The target is an ESAT-6-like protein from bacteria.

Target sequence: MKLTIDTVAVESISTTVEELIEQYKSQYQKVYESATNMSTYWDGDAKKTYVEKVEAFKTDFQNMVEVLVNYTIKLKAIAKRYNEAETNAKSIADKMSGIK

Starting minibinder: GKEEKLEKYVREALEMLEIPLKIMKAIMKLEPGEVADEAKKLLKALTKLIDGFDDDDDDDDDEEDADDDFAEFARLAKSQVKRMKAIKKQIKSQ

In silico complex, binder last:
């Protein structure tokens, strides 16, 4: 079975993931700001209730960013593992070129 | 108006949740099999959630499996949709 993992492709995916996380954060900030600006429709307990809903949404957004960052860490670890495995396979192939 | 702007931003943010699933599919190229299968399930579920956000008659009865590596992502995506629907309802009730 031939190794088909390309370290350049893995690095490109890692870069794309980081860019996508930043785009996601930017878009969510627009949602949060828009929702927060609409809090002026309410006073008293209704305003308190609305603000609590918006802050709960912000908390879910922050938690999702954390999940995405953890996947980025996993992706980089996987890429490092494949890069090390490819380097090791190349070294073995070089040493065994006379056998095959 | 302002409500339409918020609704547009919410839809765009929900569509951005496909980004984590694209990330998981990219991992598929490195660790095919179980990760690829879970990423496909999550992408399908997320697409259904996005479609149901715009549809008032959406009865979401999809079951989330809580015992895989991506259970927290699925739970958070579903929670974000529900919270935004609740915010929209309160704005409309004004």
């Amino acid at each position: 079975m031939k190794l088909t993992i390309d370290t350049v492709a893995v690095e490109s995916i890692s870069t794309t993931v980081e860019e996508l996380i930043e785009q996601y954060k930017s878009q969510y900030q627009k949602v949060y700001e828009s929702a927060t600006n609409m809090s002026t429709y309410w006073d008293g307990d209704a305003k308190k209730t609305y603000v609590e809903k918006v802050e709960a949404f912000k908390t879910d957004f922050q938690n999702m960013v954390e999940v995405l960052v953890n996947y980025t860490i996993k992706l980089k670890a996987i890429a490092k593992r494949y890069n090390e495995a490819e380097t090791n396979a190349k070294s073995i192939a070089d040493k065994m070129s006379g056998i095959k | 108006g302002k409500e339409e702007k918020l609704e547009k931003y919410v839809r765009e943010a929900l569509e951005m949740l496909e980004i984590p699933l694209k990330i998981m599919k990219a991992i598929m190229k490195l660790e095919p099999g179980e990760v690829a299968d879970e990423a496909k399930k999550l992408l399908k579920a997320l697409t259904k959630l996005i479609d149901g956000f715009d549809d008032d008659d959406d009865d979401d009865d999809d079951e989330e499996d809580a015992d895989d590596d991506f259970a927290e992502f699925a739970r958070l995506a579903k929670s974000q949709v529900k919270r935004m629907k609740a915010i929209k309802k309160q704005i409309k009730s004004q």

The structures and binding effects described here may be plausible, but all were computed and none was measured.

## Step 1: along helix 1

Mutating binder Val10 to Met, Ile19 to Phe and Leu30 to Trp was predicted to diminish binding. In the parent, here the starting design, Ile19 lay against target Leu20 and Tyr24, Leu30 met target Val10, and the binder's own Val10 had no stable partner. The aromatic rings may have been too bulky for these aliphatic sites, but the variant could not be placed reliably on the target.

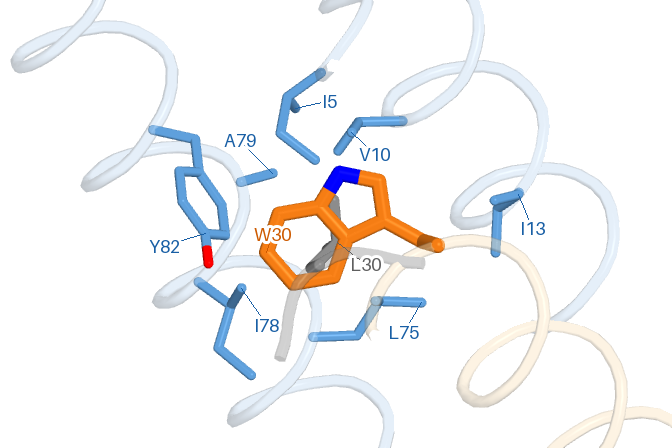
Leu30 to Trp, overlaid on the parent's pose near target Val10, Ile13 and Leu75, with the old side chain gray, the new one orange and target residues blue. Here and below, any dashes link polar atoms that lie close in one sampled model; some don't hold up in repeat predictions, and the text doesn't count them.

## Step 2: positions 17, 26 and 31

A binder carrying Leu17 to Phe, Ala26 to Phe and Glu31 to Asp scored below the parent. Ala26 had only grazed target Ile13, and the other two made no lasting contact. A ring in place of that methyl group could have crowded the interface, though no dependable complex emerged to show it.

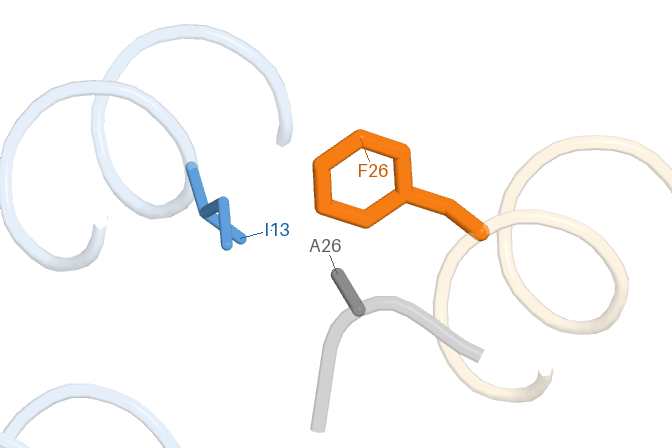
Ala26 to Phe beside target Ile13, overlaid on the parent's pose.

## Step 3: aliphatic exchanges

With binder Ile19 to Val, Ala77 to Leu and Ile91 to Leu, predicted binding was reduced. Valine removed a carbon from the side chain facing target Leu20 and Tyr24, while Leu77 added bulk where alanine had brushed target Met64. Ile91 had nestled among target Met38, Trp42 and Tyr50. The binding mode became uncertain although all three stayed hydrophobic, suggesting that shape mattered.

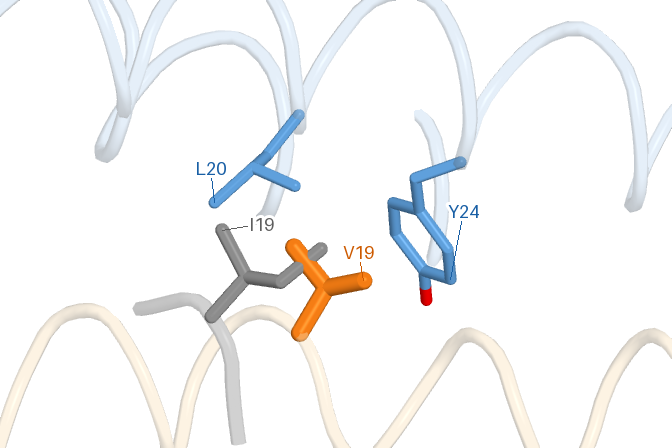
Ile19 to Val with target Leu20 and Tyr24.

## Step 4: two rings and a lysine

Binder mutations Ile23 to Trp, Leu30 to Phe and Leu76 to Lys were predicted to be strongly deleterious. Ile23 had rested on target Val17 and Leu68, Leu30 on target Val10, and Leu76 on target Asn63 and Met64. No convincing arrangement survived, perhaps because large rings and a charge disrupted this mostly nonpolar packing.

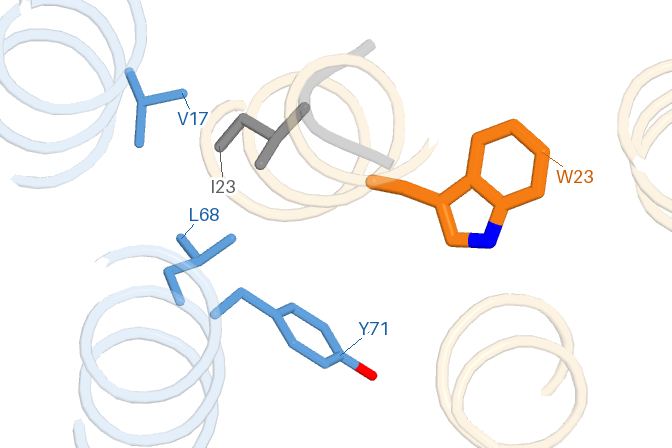
Ile23 to Trp in the parent's pose, near target Val17, Leu68 and Tyr71.

## Step 5: positions 12, 17 and 76

Predicted binding fell sharply with binder Glu12 to Lys, Leu17 to Met and Leu76 to Met. Only Leu76 had been well engaged, against target Asn63 and Met64; Glu12 just reached target Gln27. Either the more flexible Met76 or the charge reversal could have contributed, but the model was too uncertain to tell.

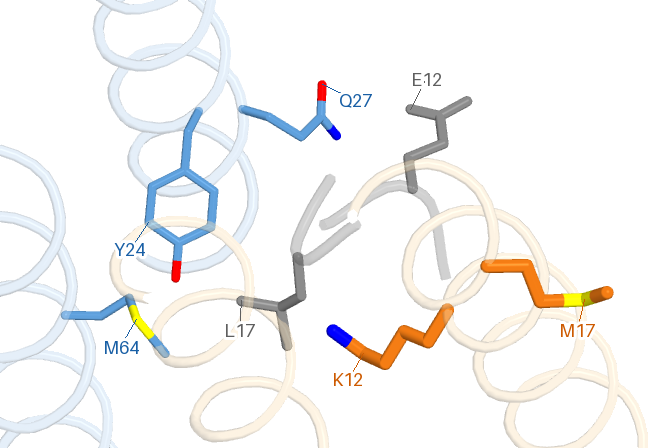
Glu12 to Lys and Leu17 to Met in the parent's pose, with target Tyr24, Gln27 and Met64.

## Step 6: two added charges

Changing binder Ile23 to Arg and Ala77 to Glu was predicted to diminish binding greatly. The original residues faced hydrophobic surface: target Val17 and Leu68 for Ile23 and, marginally, target Met64 for Ala77. Burying charges there would mean costly desolvation, which may explain why the variant found no clear docking position.

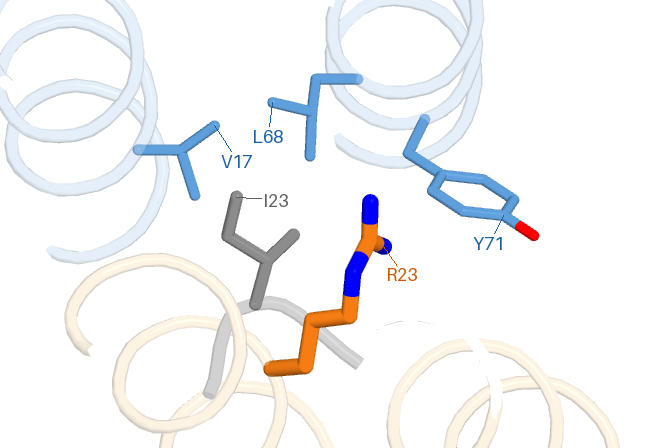
Ile23 to Arg, superposed on the parent's pose beside target Val17, Leu68 and Tyr71.

## Step 7: positions 12 and 20

The binder with Glu12 to Lys and Pro20 to His scored far below the parent. Its placement was unreliable, and the old contacts offered little explanation, since Glu12 only skimmed target Gln27 and Pro20 had no consistent partner.

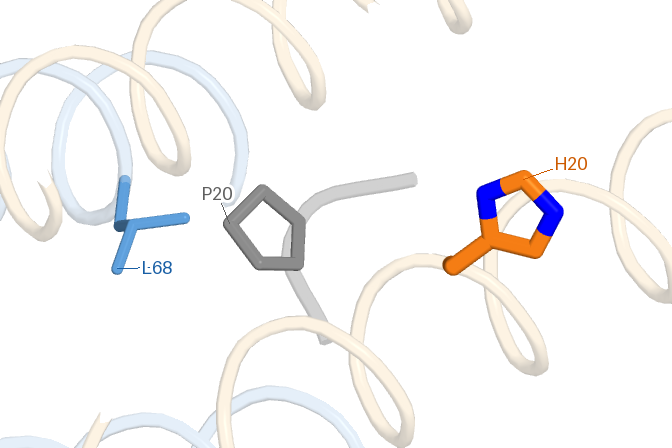
Pro20 to His near target Leu68, overlaid on the parent's pose.

## Step 8: positions 13, 76 and 84

Together, binder Ala13 to Ile, Leu76 to Ile and Met84 to Leu were predicted to boost binding greatly, and this variant became the parent. Ile13 packed against target Val31, which alanine had scarcely reached. Ile76 kept target Asn63 and Met64 as partners, and Leu84 kept target Phe57.

Elsewhere, binder Pro20 gained contact with target Met64, binder Ile23 with target Ile21, and binder Gln80 with target Asp60, while binder Tyr9 left target Ser34. The branched side chains may have seated both helices more snugly, though no single mutation could be credited.

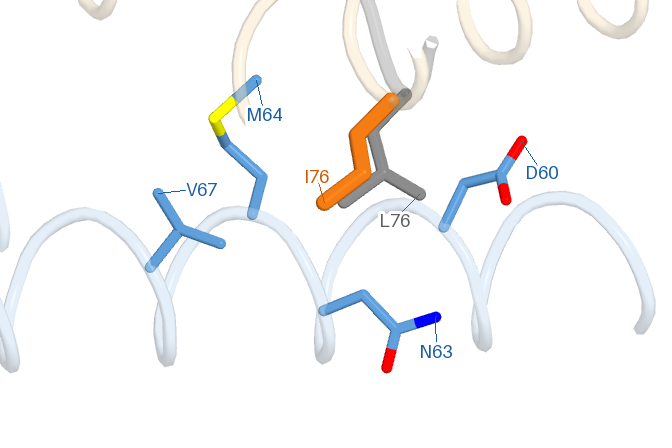
Leu76 to Ile among target Asp60, Asn63, Met64 and Val67.

## Step 9: positions 26 and 90

Binder Ala26 to Phe with Gln90 to Gly scored far below the new parent. Gln90 had lain against target Trp42 and Tyr50 and hydrogen-bonded to target Lys53 and the backbone of target Ala46. Glycine offers no side chain and tends to loosen helices, while Phe26 may have crowded target Ile13 and Val17. Either could account for the poorly defined complex.

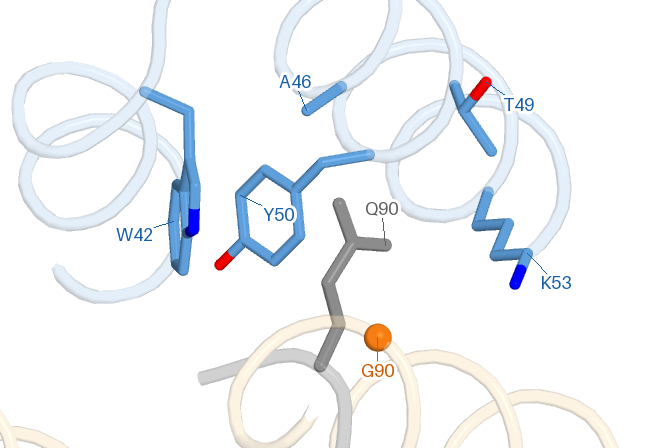
Gln90 to Gly with target Trp42, Ala46, Tyr50 and Lys53.

## Step 10: positions 2, 8 and 27

Predicted binding was much reduced by binder Lys2 to Gly, Lys8 to Arg and Ile27 to Val. Gly2 lost the contact with target Tyr41, Arg8 lost a faint one with target Ser34, and position 27 switched from target Tyr71 to Leu75. Binder Pro20 and Ile23 also let go of target Met64 and Ile21, respectively. New contacts from binder Phe73 to target Val67 and binder Gln94 to target Trp42 apparently did not make up for a looser helix 1.

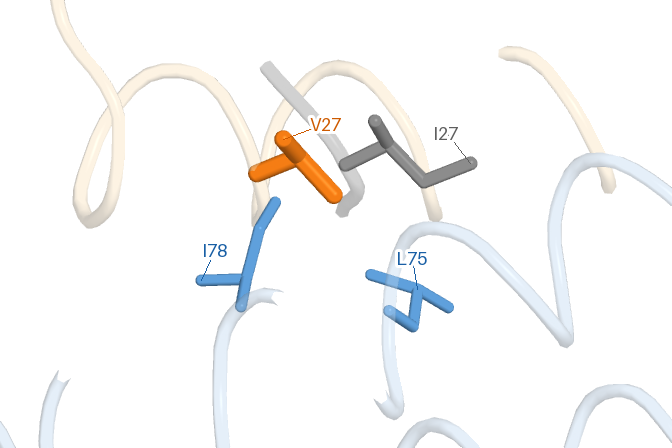
Ile27 to Val near target Leu75 and Ile78, with the parent overlaid on the variant's pose.

## Step 11: along helix 3

Mutating binder Gln80 to Leu and Ile87 to Glu was predicted to be highly deleterious. Leucine could not reproduce the hydrogen bond from Gln80 to target Tyr24, and glutamate put a charge where Ile87 had fitted against target Tyr50, Lys53 and Val54. Both swaps plausibly mismatched their surroundings, and no trustworthy pose remained.

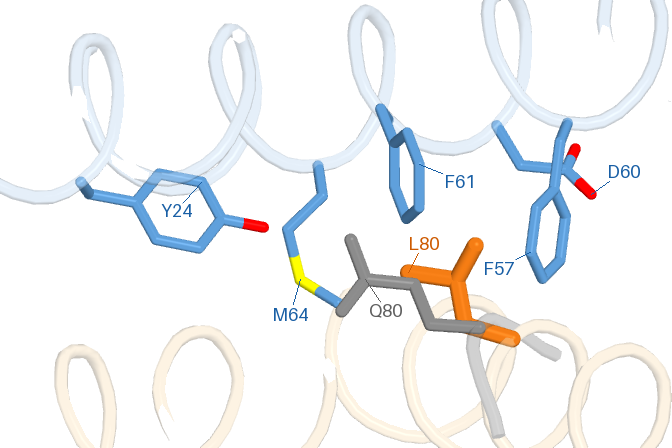
Gln80 to Leu with target Tyr24, Phe57, Asp60 and Met64.

## Step 12: positions 12 and 27

Binder Glu12 to Thr and Ile27 to Glu markedly reduced predicted binding. In this parent, Glu12 leaned on target Lys30, hydrogen-bonded to target Ser34 and made a backbone hydrogen bond with target Gln27. Threonine may have been too short to keep that network, and Glu27 charged a position that had packed against target Tyr71. The variant's own contacts were unresolved.

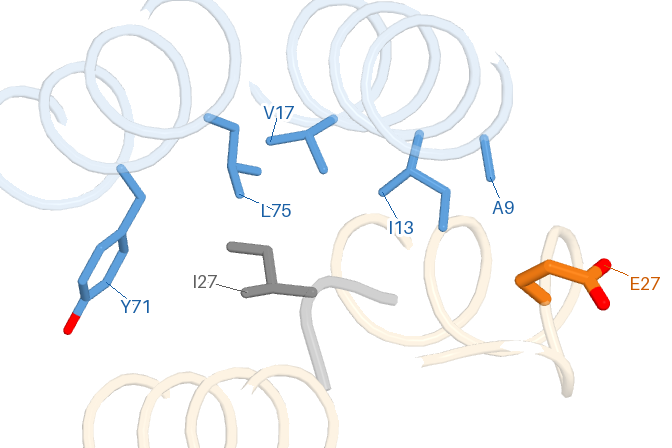
Ile27 to Glu in the parent's pose, near target Ile13, Tyr71 and Leu75.

## Step 13: the middle of helix 1

The combination of binder Glu15 to Asp, Ile19 to Gly and Pro20 to Asp scored far below the parent. Glu15 had hydrogen-bonded to target Gln27, Ile19 had covered target Leu20, Gln23 and Tyr24, and Pro20 had touched target Tyr24 and Met64. Replacing that nonpolar cover with a gap and a carboxylate probably helped leave the binder without a settled position.

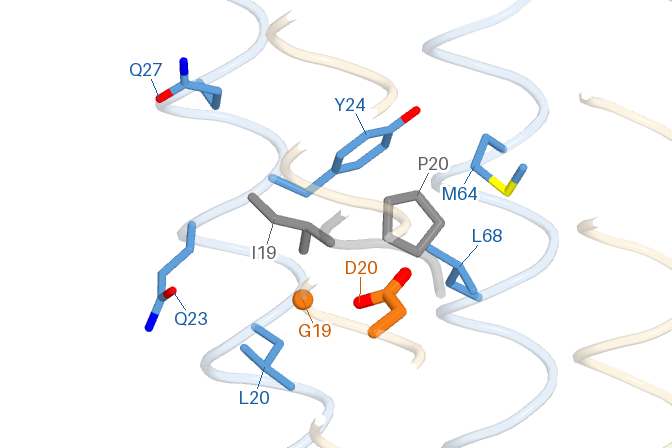
Pro20 to Asp and Ile19 to Gly in the parent's pose, with target Leu20, Gln23, Tyr24 and Met64.

## Step 14: positions 12 and 80

Binder Glu12 to Arg and Gln80 to Phe were predicted to diminish binding severely. Arginine brought a positive charge toward target Lys30, while phenylalanine removed the hydrogen bond to target Tyr24 and added bulk beside target Asp60. Without a reliable model of the complex, both remained possible causes.

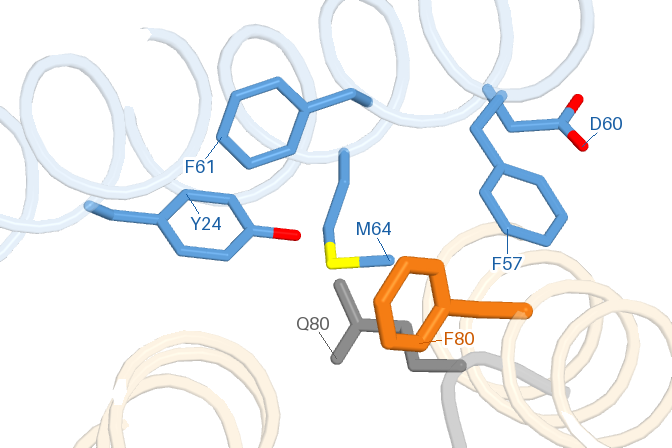
Gln80 to Phe among target Tyr24, Phe57, Asp60 and Phe61.

## Step 15: positions 16 and 90

Predicted binding improved with binder Met16 to Phe and Gln90 to Ala, and both were carried forward. Phe16 retained target Tyr24, Gln27, Tyr28, Val31 and Phe57 and also reached target Phe61, so a ring seemed to suit this aromatic pocket.

Ala90 gave up glutamine's hydrogen bonds but stayed against target Trp42, and alanine, unlike glycine, favors a helix. Binder Gln94 gained packing on target Trp42 and a hydrogen bond to the backbone of target Tyr41, while binder Gln80 lost contact with target Asp60. Neither mutation was tested alone.

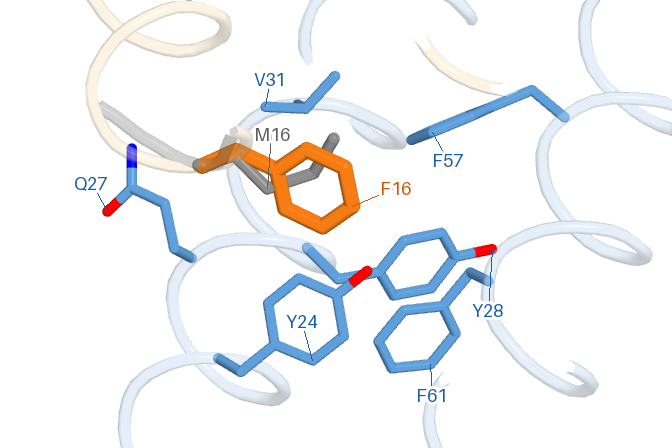
Met16 to Phe with target Tyr24, Tyr28, Phe57 and Phe61.

## Step 16: positions 12, 29 and 90

A variant with binder Glu12 to Phe, Lys29 to Arg and Ala90 to Glu scored far below the updated parent. Phenylalanine could not hydrogen-bond to target Ser34 or complement target Lys30, and Glu90 introduced a charge beside target Trp42. Lys29 had hardly met target Ile13, so the other two seemed likelier causes of the uncertain docking.

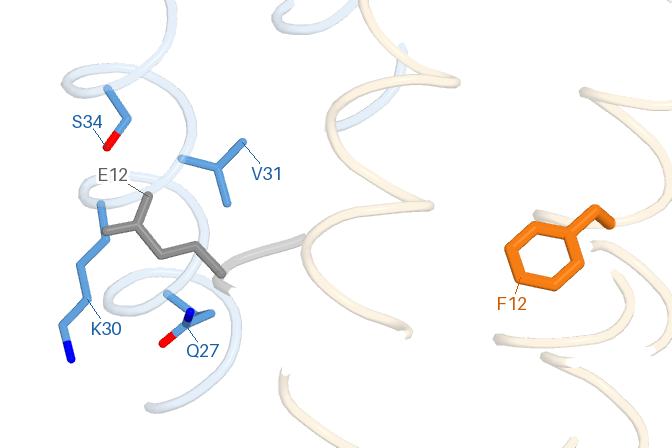
Glu12 to Phe, overlaid on the parent's pose near target Gln27, Lys30 and Ser34.

## Step 17: positions 13, 31 and 83

Binder Ile13 to Ala, Glu31 to Leu and Arg83 to Asp were predicted to be beneficial and were kept. The contacts did not readily explain this. The restored Ala13 only grazed target Val31, Leu31 made no persistent contact, and binder Ile19 lost target Gln23. Arg83 had packed on target Ala56 and formed a salt bridge with target Asp60; Asp83 instead touched target Phe57 and put a like charge near that aspartate.

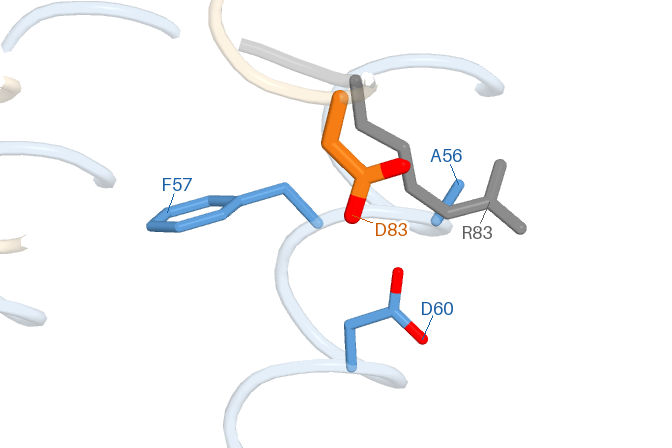
Arg83 to Asp with target Ala56, Phe57 and Asp60.

## The resulting design

The step 17 variant was the best overall and scored far above the start. It carried Met16 to Phe, Glu31 to Leu, Leu76 to Ile, Arg83 to Asp, Met84 to Leu and Gln90 to Ala.

Final sequence: GKEEKLEKYVREALEFLEIPLKIMKAIMKLLPGEVADEAKKLLKALTKLIDGFDDDDDDDDDEEDADDDFAEFARIAKSQVKDLKAIKKAIKSQ

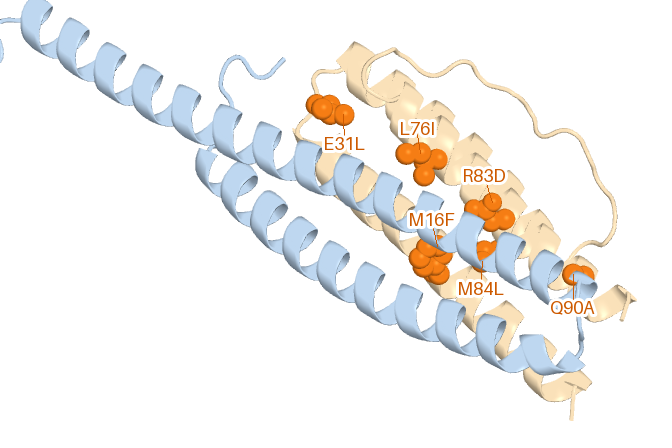
The final complex, with the target pale blue, the binder pale orange and side chains that differ from the start as orange spheres.

## What the predictions favored

The predictions favored a long, closely fitted hydrophobic face on binder helices 1 and 3, although mutations always came in groups, so individual preferences remain inferences. On helix 1, that meant an aromatic Phe16 among target Tyr24, Tyr28, Phe57 and Phe61, followed by nonpolar Ile19, Pro20, Ile23, Ile27 and Leu30, with a small residue at 26. On helix 3, it meant Phe73 and Ile76 over target Met64, Leu84 on target Phe57, and Ile87 and Ile91 around target Tyr50. Alanine sufficed at binder position 90.

The favored polar contacts joined binder Glu12 to target Ser34, binder Glu15 to target Gln27, binder Ser79 to target Asp60, and binder Gln80 to target Tyr24. The salt bridge from binder position 83 and the larger side chain at 13 were dispensable.

The binder changes to avoid, judging by the lower-scoring variants, were charges at 20, 23, 27, 76, 77 or 87, large rings at 19, 23, 26 or 30, glycine at contact positions, and replacement of Glu12 or Gln80.